Nanobody substitutions at a surface site of phosphatase YidA

A helix-borne lysine marks this site on phosphatase YidA from Megamonas, offering a binder a positive charge, a long aliphatic stem and a backbone open to hydrogen bonding. All structures and outcomes below are computed, and none has been confirmed by experiment.

Target sequence: MSIKLFATDLDGTLLNKNGEISPANKQAIKEMAKEGIIPTIATGRMYEASRRFAEQLELDVPIITYNGALIKSVSGKVYFEGFLPPKIVSEIYDYCKEMKYYFQTYQDDKLYYEAYTDKTRGYEEGINIKGCAIGEKVYELVDRIPKILVITTSNEESDEVARLFNEKFSGQAHAAKSQFNYVEIMAPNISKASGLHHLAEKLGLGIDEVMAIGDANNDVPMLKVAGFSAVMGSAKDDVKACGDVVVGDCEHDGVAEAIYKYVLKKDI

Starting nanobody: QVQLQESGGGLVQAGGSLRLSCAASGNISRFRLLGWYRQAPGKEREFVAGIISDNLIYADSVKGRFTISRDNAKNTVYLQMNSLKPEDTAVYYCAARERGALDAYWGQGTQVTVSS

Predicted starting complex, target first:
Amino acid sequence: MSIKLFATDLDGTLLNKNGEISPANKQAIKEMAKEGIIPTIATGRMYEASRRFAEQLELDVPIITYNGALIKSVSGKVYFEGFLPPKIVSEIYDYCKEMKYYFQTYQDDKLYYEAYTDKTRGYEEGINIKGCAIGEKVYELVDRIPKILVITTSNEESDEVARLFNEKFSGQAHAAKSQFNYVEIMAPNISKASGLHHLAEKLGLGIDEVMAIGDANNDVPMLKVAGFSAVMGSAKDDVKACGDVVVGDCEHDGVAEAIYKYVLKKDI
Amino acid sequence: QVQLQESGGGLVQAGGSLRLSCAASGNISRFRLLGWYRQAPGKEREFVAGIISDNLIYADSVKGRFTISRDNAKNTVYLQMNSLKPEDTAVYYCAARERGALDAYWGQGTQVTVSS
């Protein structure tokens, strides 16, 4: 099998706990790129929050952002958009208001929320992005929405919120957790797996020529569909069961290990 | 279309052993995942053990006690369960997932009951 596209998750995979790409991971990615294998990032993050890492690797490749809802290159070329329909966005906002859920939304790669809170501060600090508190105008932002994020206070609350969303909006949207307190709401059929399919197709590649690496539940679709996949050592057992091999965690250069062992096939 | 049929469940005392079998109607060597999951009453289905591209993966709760294996000639997957505990009581499901697929084929399940 010949790998021609290498897709890595960002948080918990390419980035260490300090939010940095280790020197070993950077070197492995650059070596792989020199061999003609296209590196890419597959992430739930906004485009702006993702692009700076691709820039640091000196890559002008498409980046799969918002869990597959937007595929856009470093230079700004749009390869794919899978936005929530405006009517469904409006209904999701109304539901969040009724249930008293904190939510935030995204339009034109900018973060918006009704009011600044501890939840907004934690999110903004975590990905180094500043959003805008726009009061009730947030409910008017219904066009070009790649995702809506509900932030909760516990794993149990997030499980319940995701379950209720998937029941309420079955067939119109879907909800998935990205960490213990984040519930990501996207158009139906949007996932990192659909992102890999769309990108591979646009690059003239088969999905069997794609390798993927990730660590969390929102990575599972891409781990399953990629021709070869690696799972981070920190992942839960049911996530590990979705990939071909297990590598070290993000503190032990698992991305570099995956590249050297399974893409470049040299001793490290 | 592949059908999976589990067998070998039953009632056993704590500390005992059982061997589960999963017979497939088709060639199991083509599956990316061959595995066992379980579901206790009132709980979510959870992963137990899997064979993934020749690698063996076990849930932490069963490591050292359970062994997964396969016989490609018989299209059968096995789960050897030793040192059974009451908390192992569940319906055990065989699962098989094809390369590139999001969904797995599932068996009907076999009951394992471990008494104190």

Numbering is sequential along each chain and follows no antibody scheme. The lysine is the target's Lys224. Each round modifies the template, the best design up to that point.

Round 1. Leucine 33 to arginine alters a CDR1 residue that only grazes target Ala241. In this variant, predicted recognition of the target is far poorer than in the template. No reliable pose emerges, perhaps because a long, charged side chain is hard to accommodate beside the target helix.

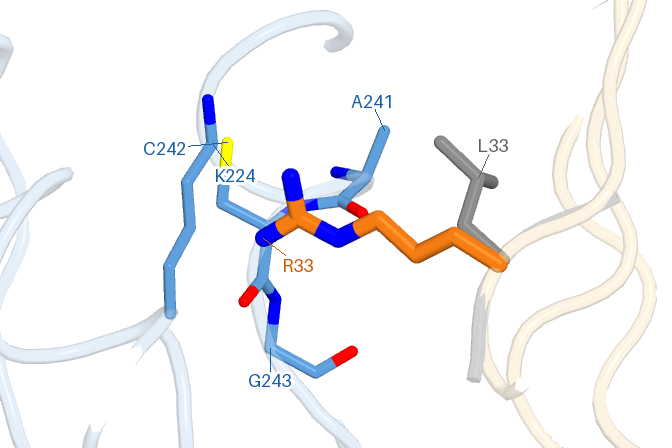
Leucine 33 to arginine, overlaid on the template's pose near target Lys224 and Ala241, with the old side chain gray, the new one orange and target residues blue. Throughout, dashed lines are the polar contacts of just the one model drawn; the discussion ignores those that don't recur across predictions.

Round 2. Leucine 102 to phenylalanine changes a CDR3 residue that rests against target Pro221, Lys224 and Val225 and hydrogen-bonds to Lys224 through its backbone. Versus the template, the variant is predicted to bind far worse. Its placement is uncertain; a rigid ring may fit this patch less well than a branched aliphatic chain.

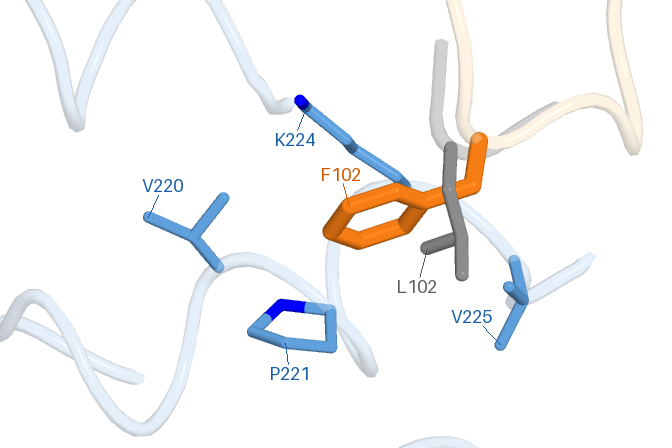
Leucine 102 to phenylalanine, overlaid on the template's pose by target Pro221, Lys224 and Val225.

Round 3. Alanine 59 to serine, at a CDR2 position brushing target Asp237, accompanies leucine 102 to phenylalanine. For predicted binding, the pair is very harmful. Again no pose is dependable. Phe102 does this alone, so the serine offers no rescue and its own effect is unknown.

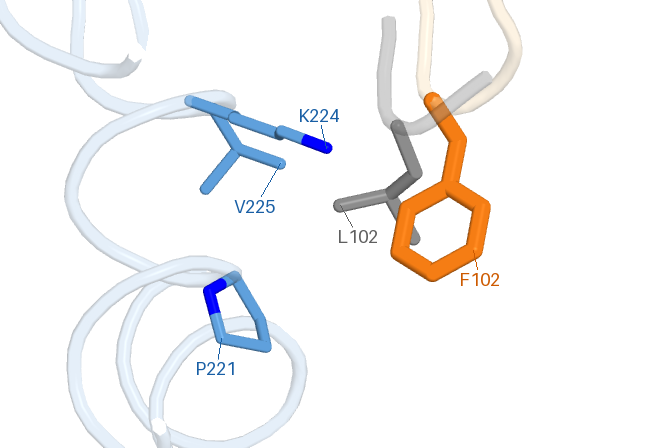
Leucine 102 to phenylalanine in the double variant, overlaid on the template's pose by target Pro221, Lys224 and Val225.

Round 4. Arginine 97 to asparagine removes a CDR3 side chain that lies against target Lys224 despite their like charges. In this variant, modelled recognition is far poorer. No convincing complex forms, suggesting that the arginine's reach and packing outweigh any repulsion.

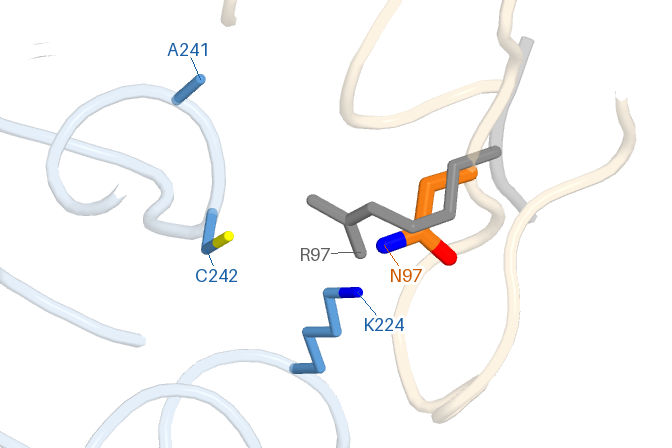
Arginine 97 to asparagine, with target Lys224, Ala241 and Cys242.

Round 5. Isoleucine 52 to methionine and isoleucine 57 to valine change CDR2 residues that contact target Ala241 and Lys240, respectively. Versus the template, the pair is predicted to bind worse. Met52 reaches both target residues, but Val57 only skims Asp237 and Lys240. Looser packing by the shorter valine is a plausible cause, though the substitutions are not separated.

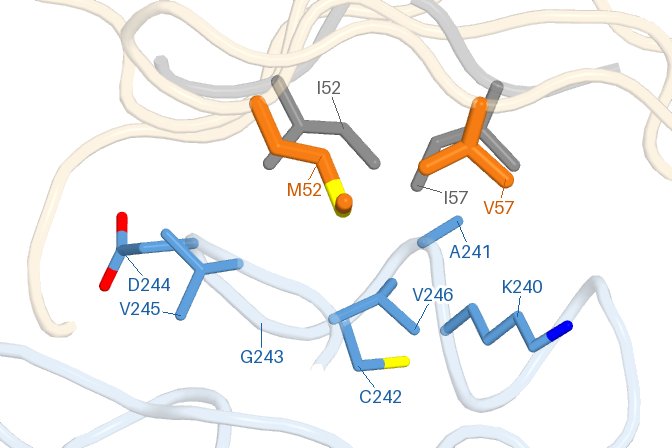
Isoleucine 52 to methionine and isoleucine 57 to valine, with target Lys240, Ala241 and Asp244.

Round 6. Arginine 32 to methionine is paired with alanine 101 to histidine. Arg32, in CDR1, forms a salt bridge with target Asp244 and hydrogen-bonds to Ser229 and the backbone of Lys224 and Ala226; Ala101, in CDR3, hardly meets Lys224. For predicted binding, the combination is very harmful. The pose becomes unreliable, probably because methionine cannot supply those polar bonds, although the histidine may contribute.

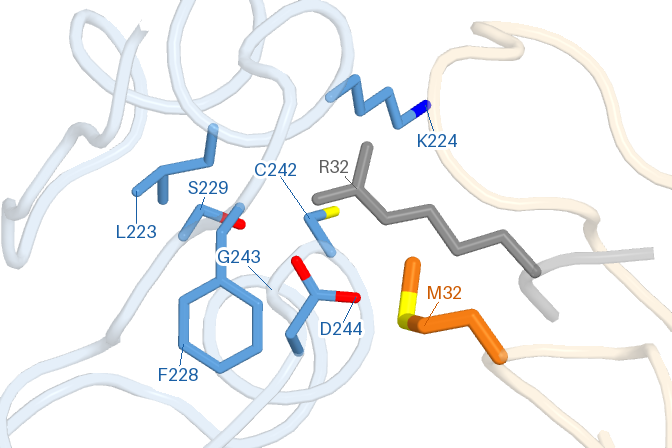
Arginine 32 to methionine, with target Lys224, Ser229 and Asp244.

Round 7. Isoleucine 57 to leucine and tyrosine 58 to valine alter CDR2 neighbours, the first lying on target Lys240 and the second grazing Asp237. In this variant, predicted recognition is greatly improved, and it becomes the template. Leu57 covers both Lys240 and Ala241, Val58 makes no lasting contact, and the nanobody's framework Phe47 gains a backbone hydrogen bond to target Asp238. The binder may sit more closely against this helix, but neither substitution can be credited alone.

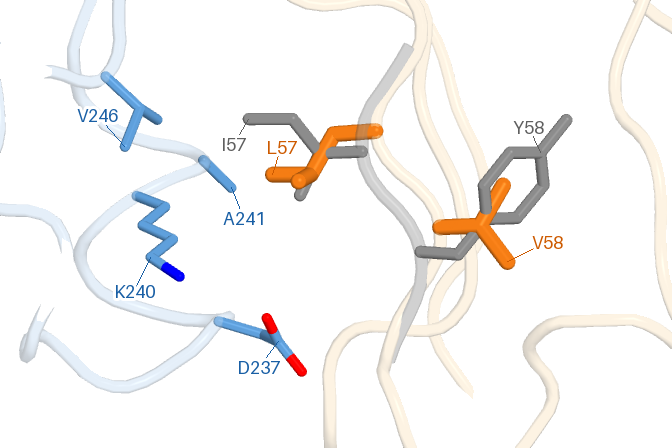
Isoleucine 57 to leucine and tyrosine 58 to valine, with target Asp237, Lys240 and Ala241.

Round 8. Serine 53 to arginine replaces a CDR2 residue hydrogen-bonded to target Asp244. Versus the template, the variant is predicted to bind better and is carried forward. Arg53 lies along Asp244, forms a salt bridge with it and hydrogen-bonds to the backbone of target Gly227. Its length and positive charge appear to suit this acidic loop.

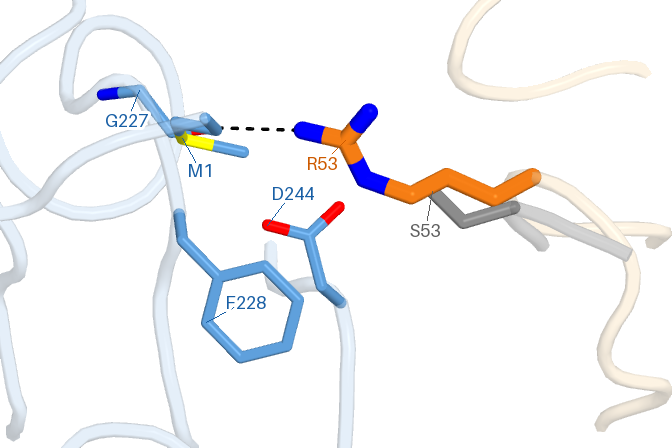
Serine 53 to arginine, with target Gly227, Phe228 and Asp244.

Round 9. Leucine 102 to tyrosine revisits the contact with target Pro221, Lys224 and Val225. For predicted binding, the substitution is harmful. Tyr102 keeps the backbone hydrogen bond and the packing with Pro221 and Lys224 but loses Val225, consistent with a flat ring matching this surface less well than leucine.

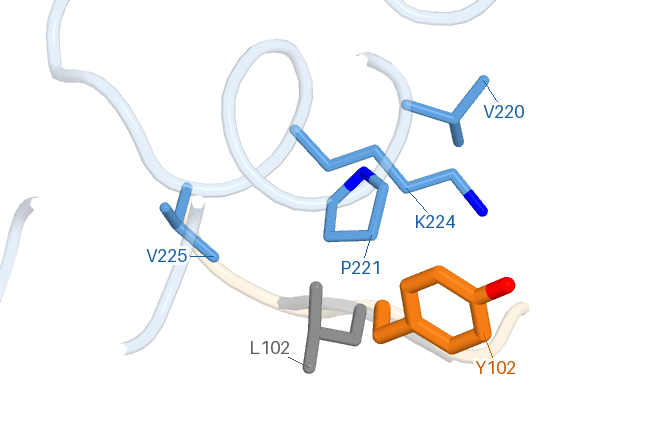
Leucine 102 to tyrosine, with target Pro221, Lys224 and Val225.

Round 10. Leucine 102 to alanine shortens the same side chain to a methyl group. In this variant, computed recognition is far poorer. The backbone bond to target Lys224 survives, but the packing disappears, and a new contact between the nanobody's Arg53 and target Phe228 does not compensate. The position seems to need hydrophobic bulk of the right shape.

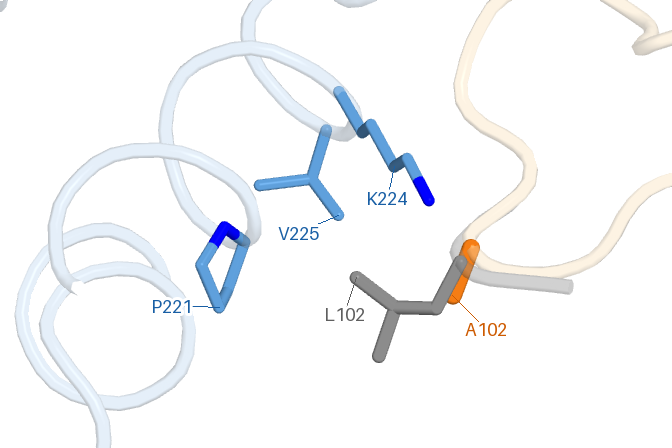
Leucine 102 to alanine, with target Pro221, Lys224 and Val225.

Round 11. Arginine 32 to leucine comes with glycine 100 to tyrosine. In this template, Arg32 also bonds to the backbone of target Leu223, while Gly100, in CDR3, brushes Lys224 and Val225. Versus the template, the pair is predicted to bind far worse. No trustworthy pose remains. Loss of the arginine's polar network is the likelier cause and obscures any effect of the tyrosine.

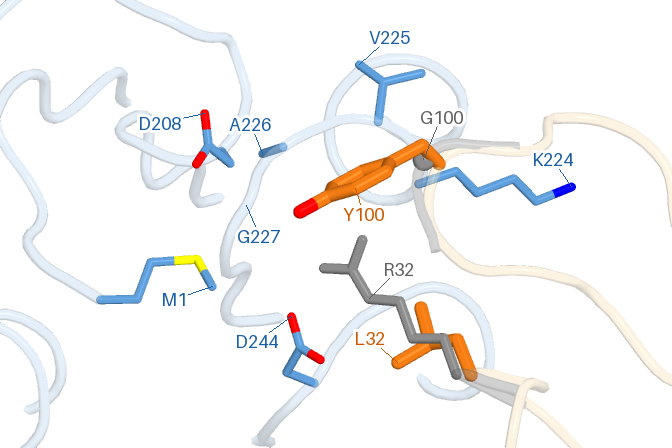
Arginine 32 to leucine and glycine 100 to tyrosine, with target Asp208, Lys224, Val225 and Asp244.

Round 12. Glycine 100 to valine and alanine 101 to glutamate enlarge CDR3 residues at the fringe of target Lys224. For predicted binding, the pair is very harmful. The complex cannot be placed with confidence, despite an added acid near the lysine. The slight original contacts do not explain this; a changed loop shape is possible.

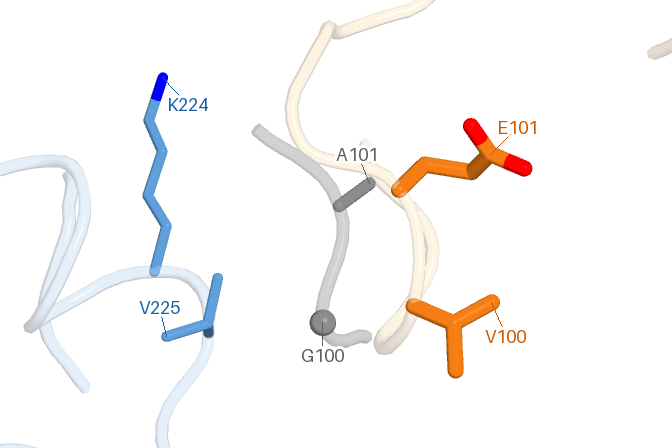
Glycine 100 to valine and alanine 101 to glutamate, with target Lys224 and Val225.

Round 13. Isoleucine 52 to valine and leucine 57 to isoleucine change residues that now cover target Ala241 and Asp244, and Lys240 and Ala241, respectively. In this variant, predicted recognition is far poorer. Val52 keeps its partners, but Ile57 loses Ala241. Hydrogen bonds vanish from the nanobody's Arg32 to target Ser229, from Phe47 to Asp238 and from Arg97 to the Ala241 backbone, while Arg32 and Asn55 gain bonds to the target backbone at Gly227 and Asp244. Small packing changes apparently shift the wider interface.

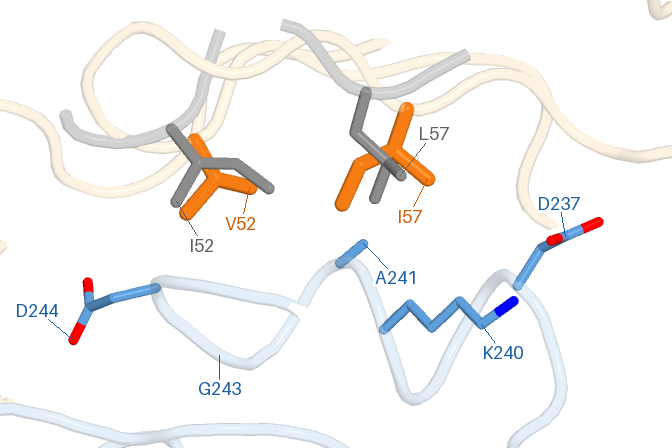
Isoleucine 52 to valine and leucine 57 to isoleucine, with target Lys240, Ala241 and Asp244.

Round 14. Arginine 32 to leucine and leucine 57 to isoleucine combine changes at the polar network around target Asp244 and the packing on Lys240 and Ala241. Versus the template, the variant is expected to bind far worse. It has no reliable pose. Since other designs with Ile57 retain one, suspicion falls mainly on the missing arginine.

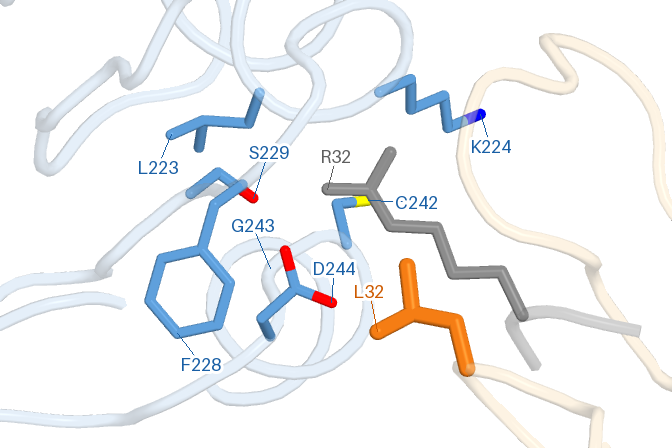
Arginine 32 to leucine, with target Leu223, Lys224, Ser229 and Asp244.

Round 15. Arginine 53 to serine and arginine 97 to lysine replace the residue bridging target Gly227 and Asp244 and the one contacting Lys224 and the Ala241 backbone. For predicted binding, the pair is very harmful. No confident placement is found. The round 7 design has Ser53 and differs only at position 97, so lysine's charge seems no replacement for arginine's broad, hydrogen-bonding head.

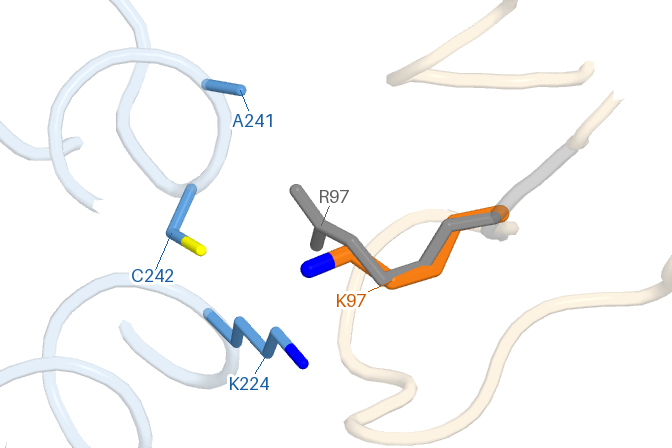
Arginine 97 to lysine, overlaid on the template's pose by target Lys224, Ala241 and Cys242.

Round 16. Arginine 99 to asparagine and glycine 100 to phenylalanine alter a CDR3 residue with no persistent target contact and one that skims Lys224 and Val225. In this variant, predicted recognition is improved, and it becomes the template. Asn99 likewise stays clear of the target, while Phe100 settles against Ile207 and Asp208. The ring probably helps by extending the interface to another loop, though it is not tested alone.

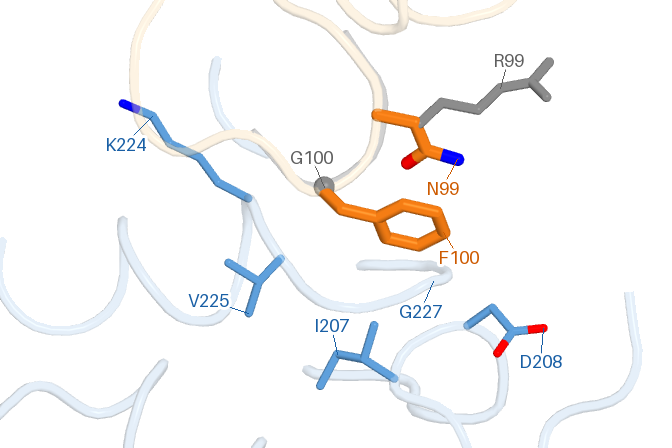
Arginine 99 to asparagine and glycine 100 to phenylalanine, with target Ile207, Asp208, Lys224 and Val225.

The best design carries Arg53, Leu57, Val58, Asn99 and Phe100. Its interface is modelled with confidence, and it is predicted to bind far better than the starting nanobody.

Final nanobody: QVQLQESGGGLVQAGGSLRLSCAASGNISRFRLLGWYRQAPGKEREFVAGIIRDNLLVADSVKGRFTISRDNAKNTVYLQMNSLKPEDTAVYYCAARENFALDAYWGQGTQVTVSS

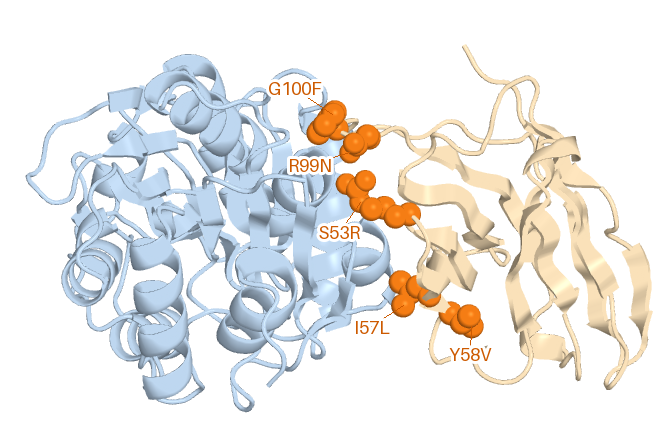
The final complex, with the target pale blue, the nanobody pale orange and side chains that differ from the start as orange spheres.

The predictions favor arginines at nanobody positions 32 and 53, pairing with target Asp244 and bonding to the nearby backbone, and another at 97 alongside Lys224. They favor leucine at 102 on the target's Pro221, Lys224 and Val225 patch. Along the target helix from Asp237 to Ala241, they favor hydrophobic packing from the nanobody's Phe47, Ile52 and Leu57, the last together with Val58. Phe100, accompanied by Asn99, adds contact with target Ile207 and Asp208.

They disfavor arginine at nanobody position 33, asparagine or lysine at 97, and aromatic rings or alanine at 102. On the evidence of paired substitutions only, they also disfavor nonpolar residues at 32, valine or isoleucine at 57 when Ile52 is also replaced, and Val100 with Glu101.